Researcher: The target is a DUF2384 domain-containing protein, with this sequence: MLEFTAEQLERLEKVREDEVIEKLLLEVREHDPAWLAQIGEWPAYRYLKAQRDDAWAFGIKDPEMVELFMRYSLMTPGFQKEPQFIKWMQRPVADSPEQRFRDYDSIMQYLQALAEWPSAK

The starting design is a 92-residue minibinder: SSLPEILDKIHKLHIEAAKKVPGMDAKLFERVMKKKLKLVKEFMAKIDDDPEAKQKAEKEIFDAAVGFLENLFDKDDPNYKKFLKELKKIFQ

Predicted starting complex, target first:
Amino acid sequence: MLEFTAEQLERLEKVREDEVIEKLLLEVREHDPAWLAQIGEWPAYRYLKAQRDDAWAFGIKDPEMVELFMRYSLMTPGFQKEPQFIKWMQRPVADSPEQRFRDYDSIMQYLQALAEWPSAK
Amino acid sequence: SSLPEILDKIHKLHIEAAKKVPGMDAKLFERVMKKKLKLVKEFMAKIDDDPEAKQKAEKEIFDAAVGFLENLFDKDDPNYKKFLKELKKIFQ
Repeated sequence: MLEFTAEQLERLEKVREDEVIEKLLLEVREHDPAWLAQIGEWPAYRYLKAQRDDAWAFGIKDPEMVELFMRYSLMTPGFQKEPQFIKWMQRPVADSPEQRFRDYDSIMQYLQALAEWPSAK
Repeated sequence: SSLPEILDKIHKLHIEAAKKVPGMDAKLFERVMKKKLKLVKEFMAKIDDDPEAKQKAEKEIFDAAVGFLENLFDKDDPNYKKFLKELKKIFQ
């Protein structure tokens, strides 16, 4: 049986935590390789890691919701710093930060779909 | 009216407006927006008894609903004027 040191176990856990970041980087590489080349792979990685840390700071722990938060950071950089978002997350509308962010996402998707719905005019 | 009821009335109004636009797929709009609306209504029900939150939500919803009509019609179009008048009544 292979025995891992505490340092090796910590590195394995860090790799697992980074899997979502690597997934998102692959998507950016596929859909906007020029932007990624301009910014750089390492700065983009650091950016996504910082967004994940921000999600955790809001109390968002659910991996699916953390990933959604990070996707918002790619589409709308700085959204989590806007006073309206911070106020929303601090409201006791639901019992959890995940539910508050899920509600935010639902409203934003609805409003965005109305504003951006294709028309034939 | 409650926020969920307001949202349902707006959804019906927007479907009727979409039917007036040649080439627009009103059935796709109805189907896609029905799914999104289900989740929004759950949240809106939670804030419906908070007057300040409700008033802010009504403003945001009204502005977005008007924006949809502006995407469909020119402001001098009789349909725009008709549906805008109906939209305002929903909030009375």

Where does it sit?

Modeller: Along a target helix bearing Ile107, Tyr110 and Leu114, with Trp88 near one end of the site and the loop residue Trp117 at the other. All structures here are computer models, and the binding effects are predicted by scoring them, not measured.

Researcher: The first step is F68I. The binder's Phe68, in helix 3, rests against the target's Leu114 and Trp117. What happens?

Modeller: It scores far below the start, and the model cannot place the binder reliably. The shorter, branched isoleucine probably cannot cover the surface that the flat ring does.

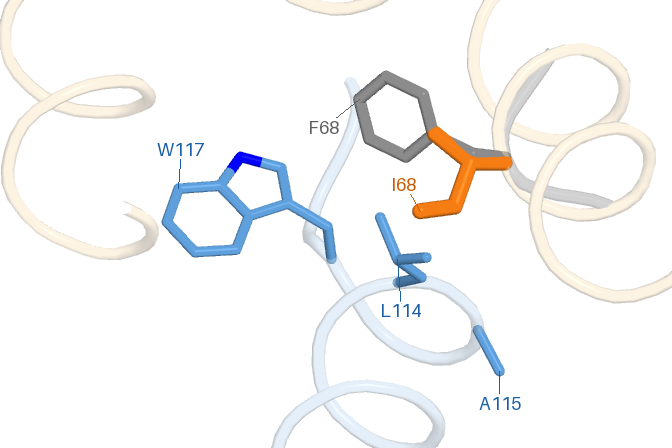
F68I laid onto the earlier pose, with the old side chain gray, the new one orange, and target Leu114, Ala115 and Trp117 blue. In every panel, a dashed line is a polar contact in that particular model; the text follows the consensus of the predictions, so the two can differ.

Researcher: What about F68K, replacing the same ring with lysine?

Modeller: A large predicted loss, with no dependable binding arrangement. A charged chain is presumably a poor partner for those hydrophobic target residues.

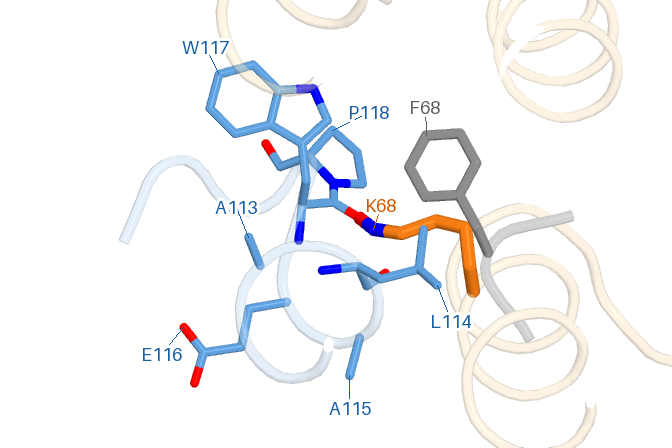
F68K beside the target stretch from Ala113 to Pro118.

Researcher: K36D reverses a charge in binder helix 2, where the lysine hydrogen-bonds to target Gln109 and touches Ala113.

Modeller: It scores about level with the start, which remains the current lead. The binder shifts, and the aspartate meets target Tyr110. Contacts gained elsewhere may offset those lost.

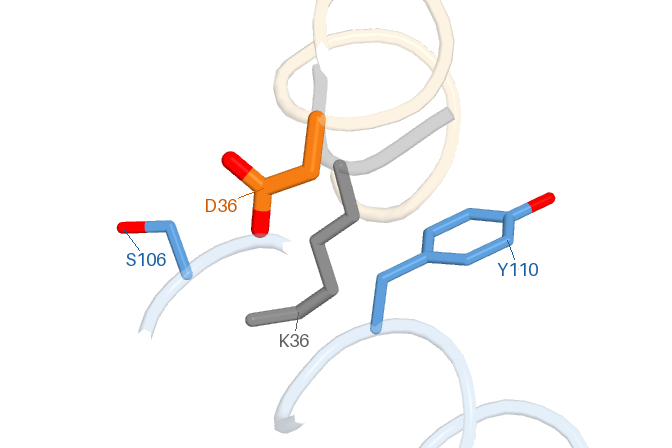
K36D near target Ser106 and Tyr110, with the old binder laid onto the new pose.

Researcher: And E70W, in helix 3? The glutamate's backbone hydrogen-bonds to target Lys121.

Modeller: Predicted binding is essentially unchanged, so it is not kept. The bond survives, plausibly because it needs no particular side chain.

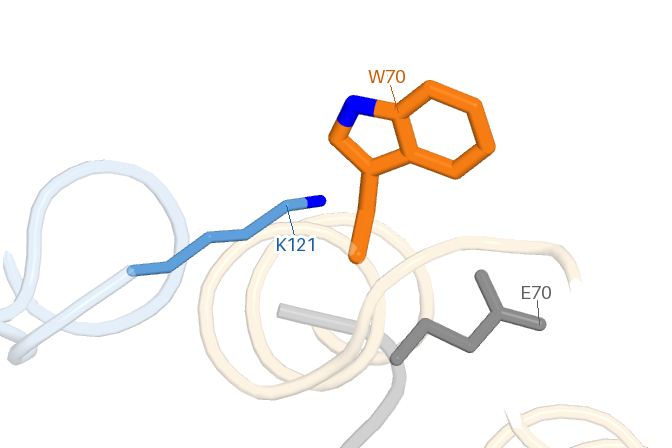
E70W next to target Lys121.

Researcher: F68W puts a larger ring where the phenylalanine meets target Leu114 and Trp117. How does that fare?

Modeller: It is far less likely to bind, by the model, and has no convincing placement. With isoleucine and lysine also disfavored, the position seems to need phenylalanine's size and shape as well as its hydrophobicity.

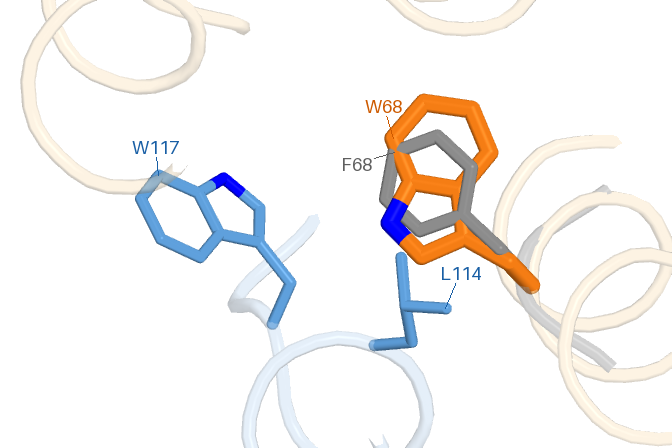
F68W laid onto the earlier pose, with target Leu114 and Trp117.

Researcher: F29L changes a helix 2 phenylalanine that also touches target Leu114 and Trp117.

Modeller: That is predicted to diminish binding sharply, leaving the pose uncertain. Leucine may be too small to fill the ring's space.

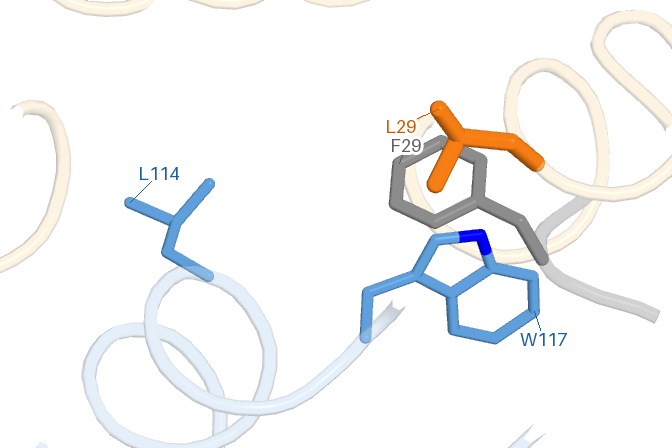
F29L alongside target Leu114 and Trp117.

Researcher: A18L enlarges a helix 1 alanine that has no consistent target contact. Does it matter?

Modeller: It scores above the start and becomes the current lead. The leucine just grazes target Trp117, which binder Met33 stops touching, and binder Lys46 gains a salt bridge to target Asp95. The longer side chain may help enclose the tryptophan, though so light a contact is an incomplete explanation.

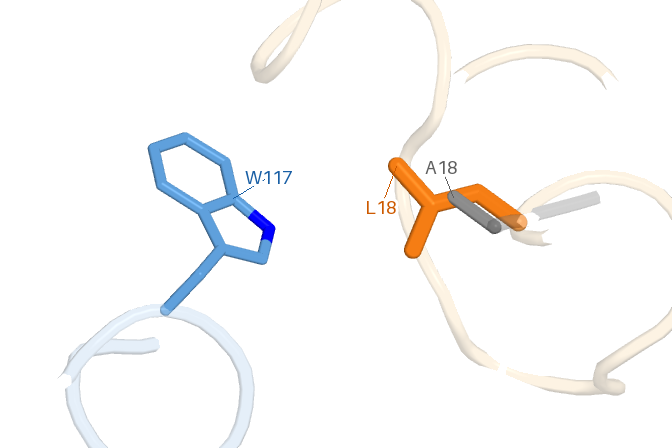
A18L with target Trp117.

Researcher: Next is M24Y, in a binder loop. In the current lead, the methionine lies against target Lys121.

Modeller: A predicted loss, so methionine stays. The tyrosine touches target Pro118 and Lys121 and hydrogen-bonds to the proline's backbone. Those contacts do not explain the drop.

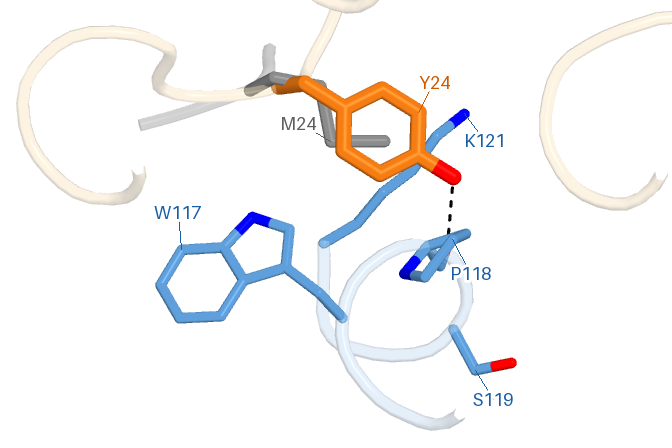
M24Y near target Trp117, Pro118, Ser119 and Lys121.

Researcher: This step pairs V40A with L72K. The valine, in helix 2, contacts target Ser106, Ile107 and Tyr110, while the leucine, in helix 3, only brushes Pro118.

Modeller: Together they are predicted to boost binding, and both join the current lead. The alanine retains target Ile107 and Tyr110, the lysine hydrogen-bonds to the backbone of Pro118, and binder Phe43 reaches target Tyr104. A smaller side chain may let helix 2 settle while the new bond secures the target loop, but neither mutation can be credited alone.

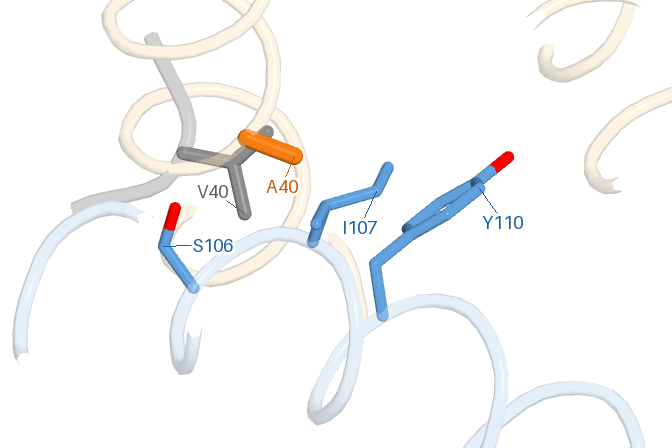
V40A facing target Ser106, Ile107 and Tyr110.

Researcher: What of L7F with M24F? The helix 1 leucine touches target Tyr110, and the methionine now touches Pro118 and Ala120.

Modeller: The pair scores far below the current lead and yields no trustworthy pose. Either ring might crowd its surroundings, but their effects cannot be separated.

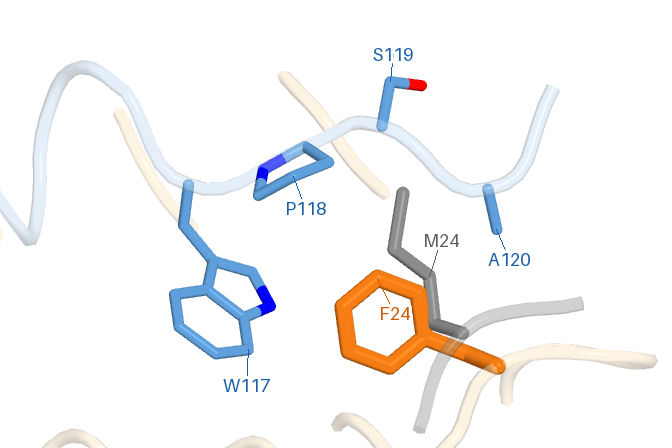
M24F beside the target stretch from Trp117 to Ala120.

Researcher: K46L removes a charge from helix 2. The lysine lies against target Trp88 and forms a salt bridge with Asp103.

Modeller: A large predicted gain, and it is carried forward. The binder shifts, setting the leucine against target Lys87, Trp88 and Arg91. Binder His11 now hydrogen-bonds to target Tyr110, and binder His14 to the backbone of target Leu114. Leucine probably suits the tryptophan ring and the hydrocarbon stems of the two basic residues, and the new helix 1 contacts may contribute.

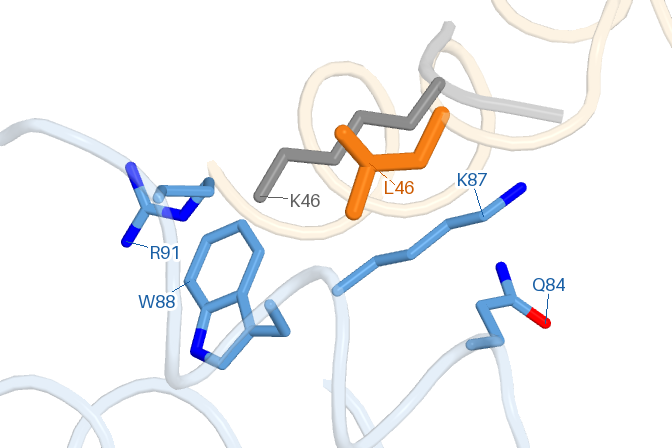
K46L with target Gln84, Lys87, Trp88 and Arg91, the old binder laid onto the new pose.

Researcher: How about L28E? That helix 2 leucine leans on target Trp117.

Modeller: By the model, the variant is much less likely to bind, and no reliable complex emerges. Trading a hydrophobic contact for a charge appears costly, at least in this sequence.

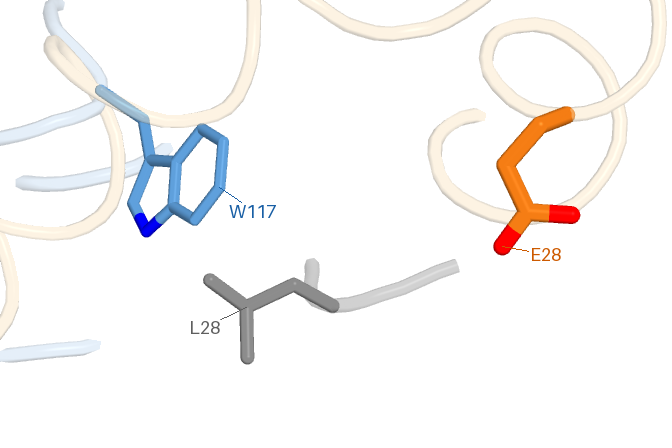
L28E laid onto the earlier pose, beside target Trp117.

Researcher: Now L28E comes with L37Y, again on the current lead. The two leucines touch target Trp117 and Tyr110, respectively.

Modeller: The combination scores about even with the current lead and is not adopted. The glutamate hardly reaches target Trp117, the tyrosine keeps the Tyr110 contact, and binder Asp49 gains a salt bridge to target Lys87. L37Y apparently compensates for L28E, though the contacts leave unclear how, and its effect alone is unknown.

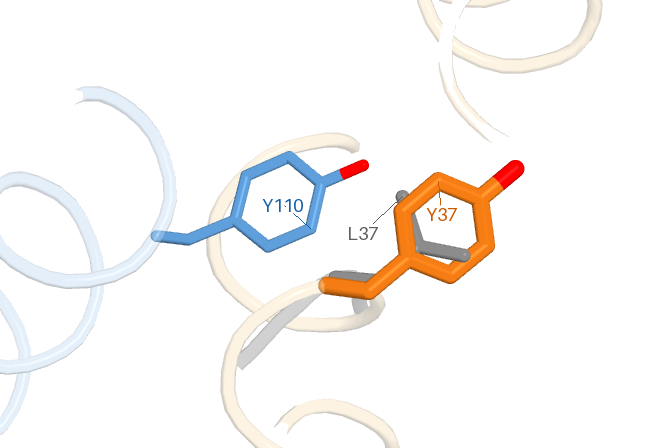
L37Y beside target Tyr110.

Researcher: I61W enlarges a helix 3 residue that only skims target Leu114.

Modeller: There is no appreciable predicted change, so isoleucine stays. The tryptophan rests on target Leu114, but binder Ile10 loses its contact there, so one may simply replace the other.

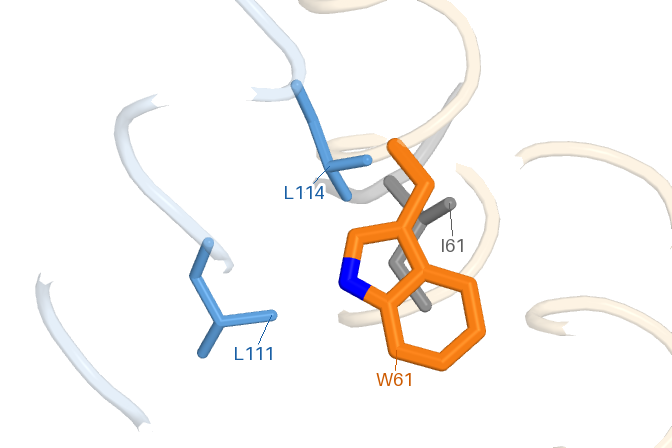
I61W near target Leu111 and Leu114.

Researcher: And F29I? In the current lead, that phenylalanine touches target Trp117.

Modeller: It is predicted to diminish binding and is dropped. The isoleucine still meets target Trp117, but nearby contacts rearrange, and binder Leu28 loses its hold on that tryptophan. As with F29L, the ring seems to support packing that a smaller aliphatic side chain does not.

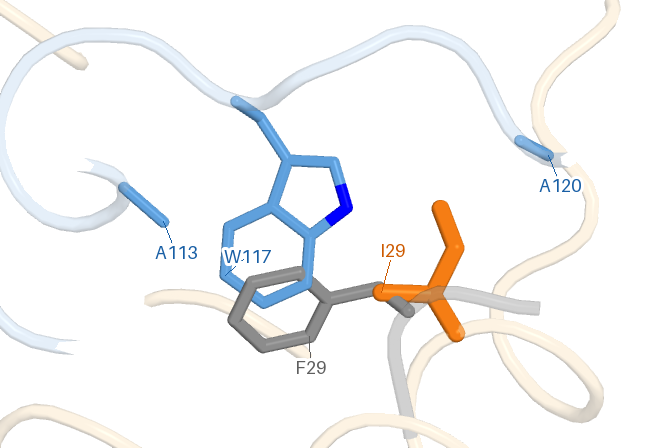
F29I with target Ala113, Trp117 and Ala120.

Researcher: M44I and L46V come together in helix 2. The methionine contacts target Leu111, and the leucine contacts target Lys87, Trp88 and Arg91.

Modeller: They score below the current lead. The isoleucine merely grazes target Gln84, and the valine target Lys87. Both are shorter and beta-branched, which may cost reach and helix stability, though either mutation could be responsible.

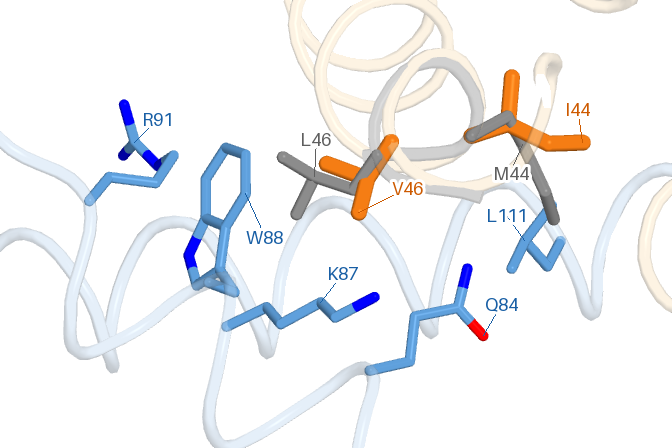
L46V and M44I with target Gln84, Lys87, Trp88, Arg91 and Leu111.

Researcher: Which design ranks highest overall?

Modeller: The one carrying A18L, V40A, K46L and L72K, which scores far above the start and has a confidently predicted interface: SSLPEILDKIHKLHIEALKKVPGMDAKLFERVMKKKLKLAKEFMALIDDDPEAKQKAEKEIFDAAVGFLENKFDKDDPNYKKFLKELKKIFQ

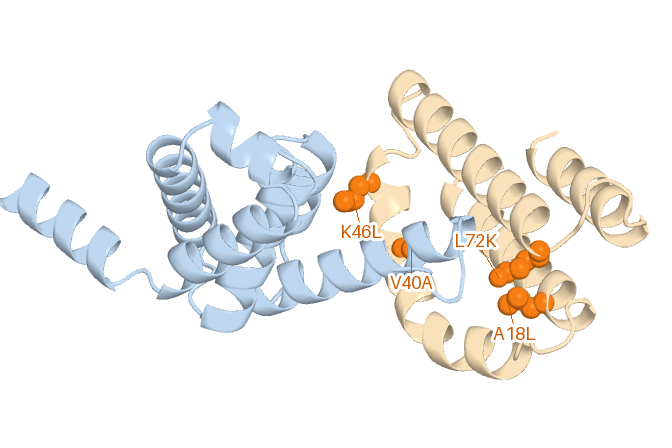
The whole final complex, with the target pale blue, the binder pale orange, and side chains that differ from the start as orange spheres.

Researcher: So what does this target want from a binder?

Modeller: The predictions favor closely fitted hydrophobic cover over the target's Tyr110, Leu114 and Trp117. On the binder, that means phenylalanine at 29 and 68 and leucine at 18 and 28. Toward target Trp88, they favor leucine at binder position 46, beside the broad contacts of binder Phe43. Binder Ala40 and Lys72 are favored as a pair, while positions 36, 61 and 70 each tolerate the one substitution tried.

They argue against replacing binder Phe29 or Phe68, putting tyrosine at 24, or introducing glutamate at 28 on its own. Paired phenylalanines at 7 and 24 are also disfavored, as is shortening 44 and 46 together.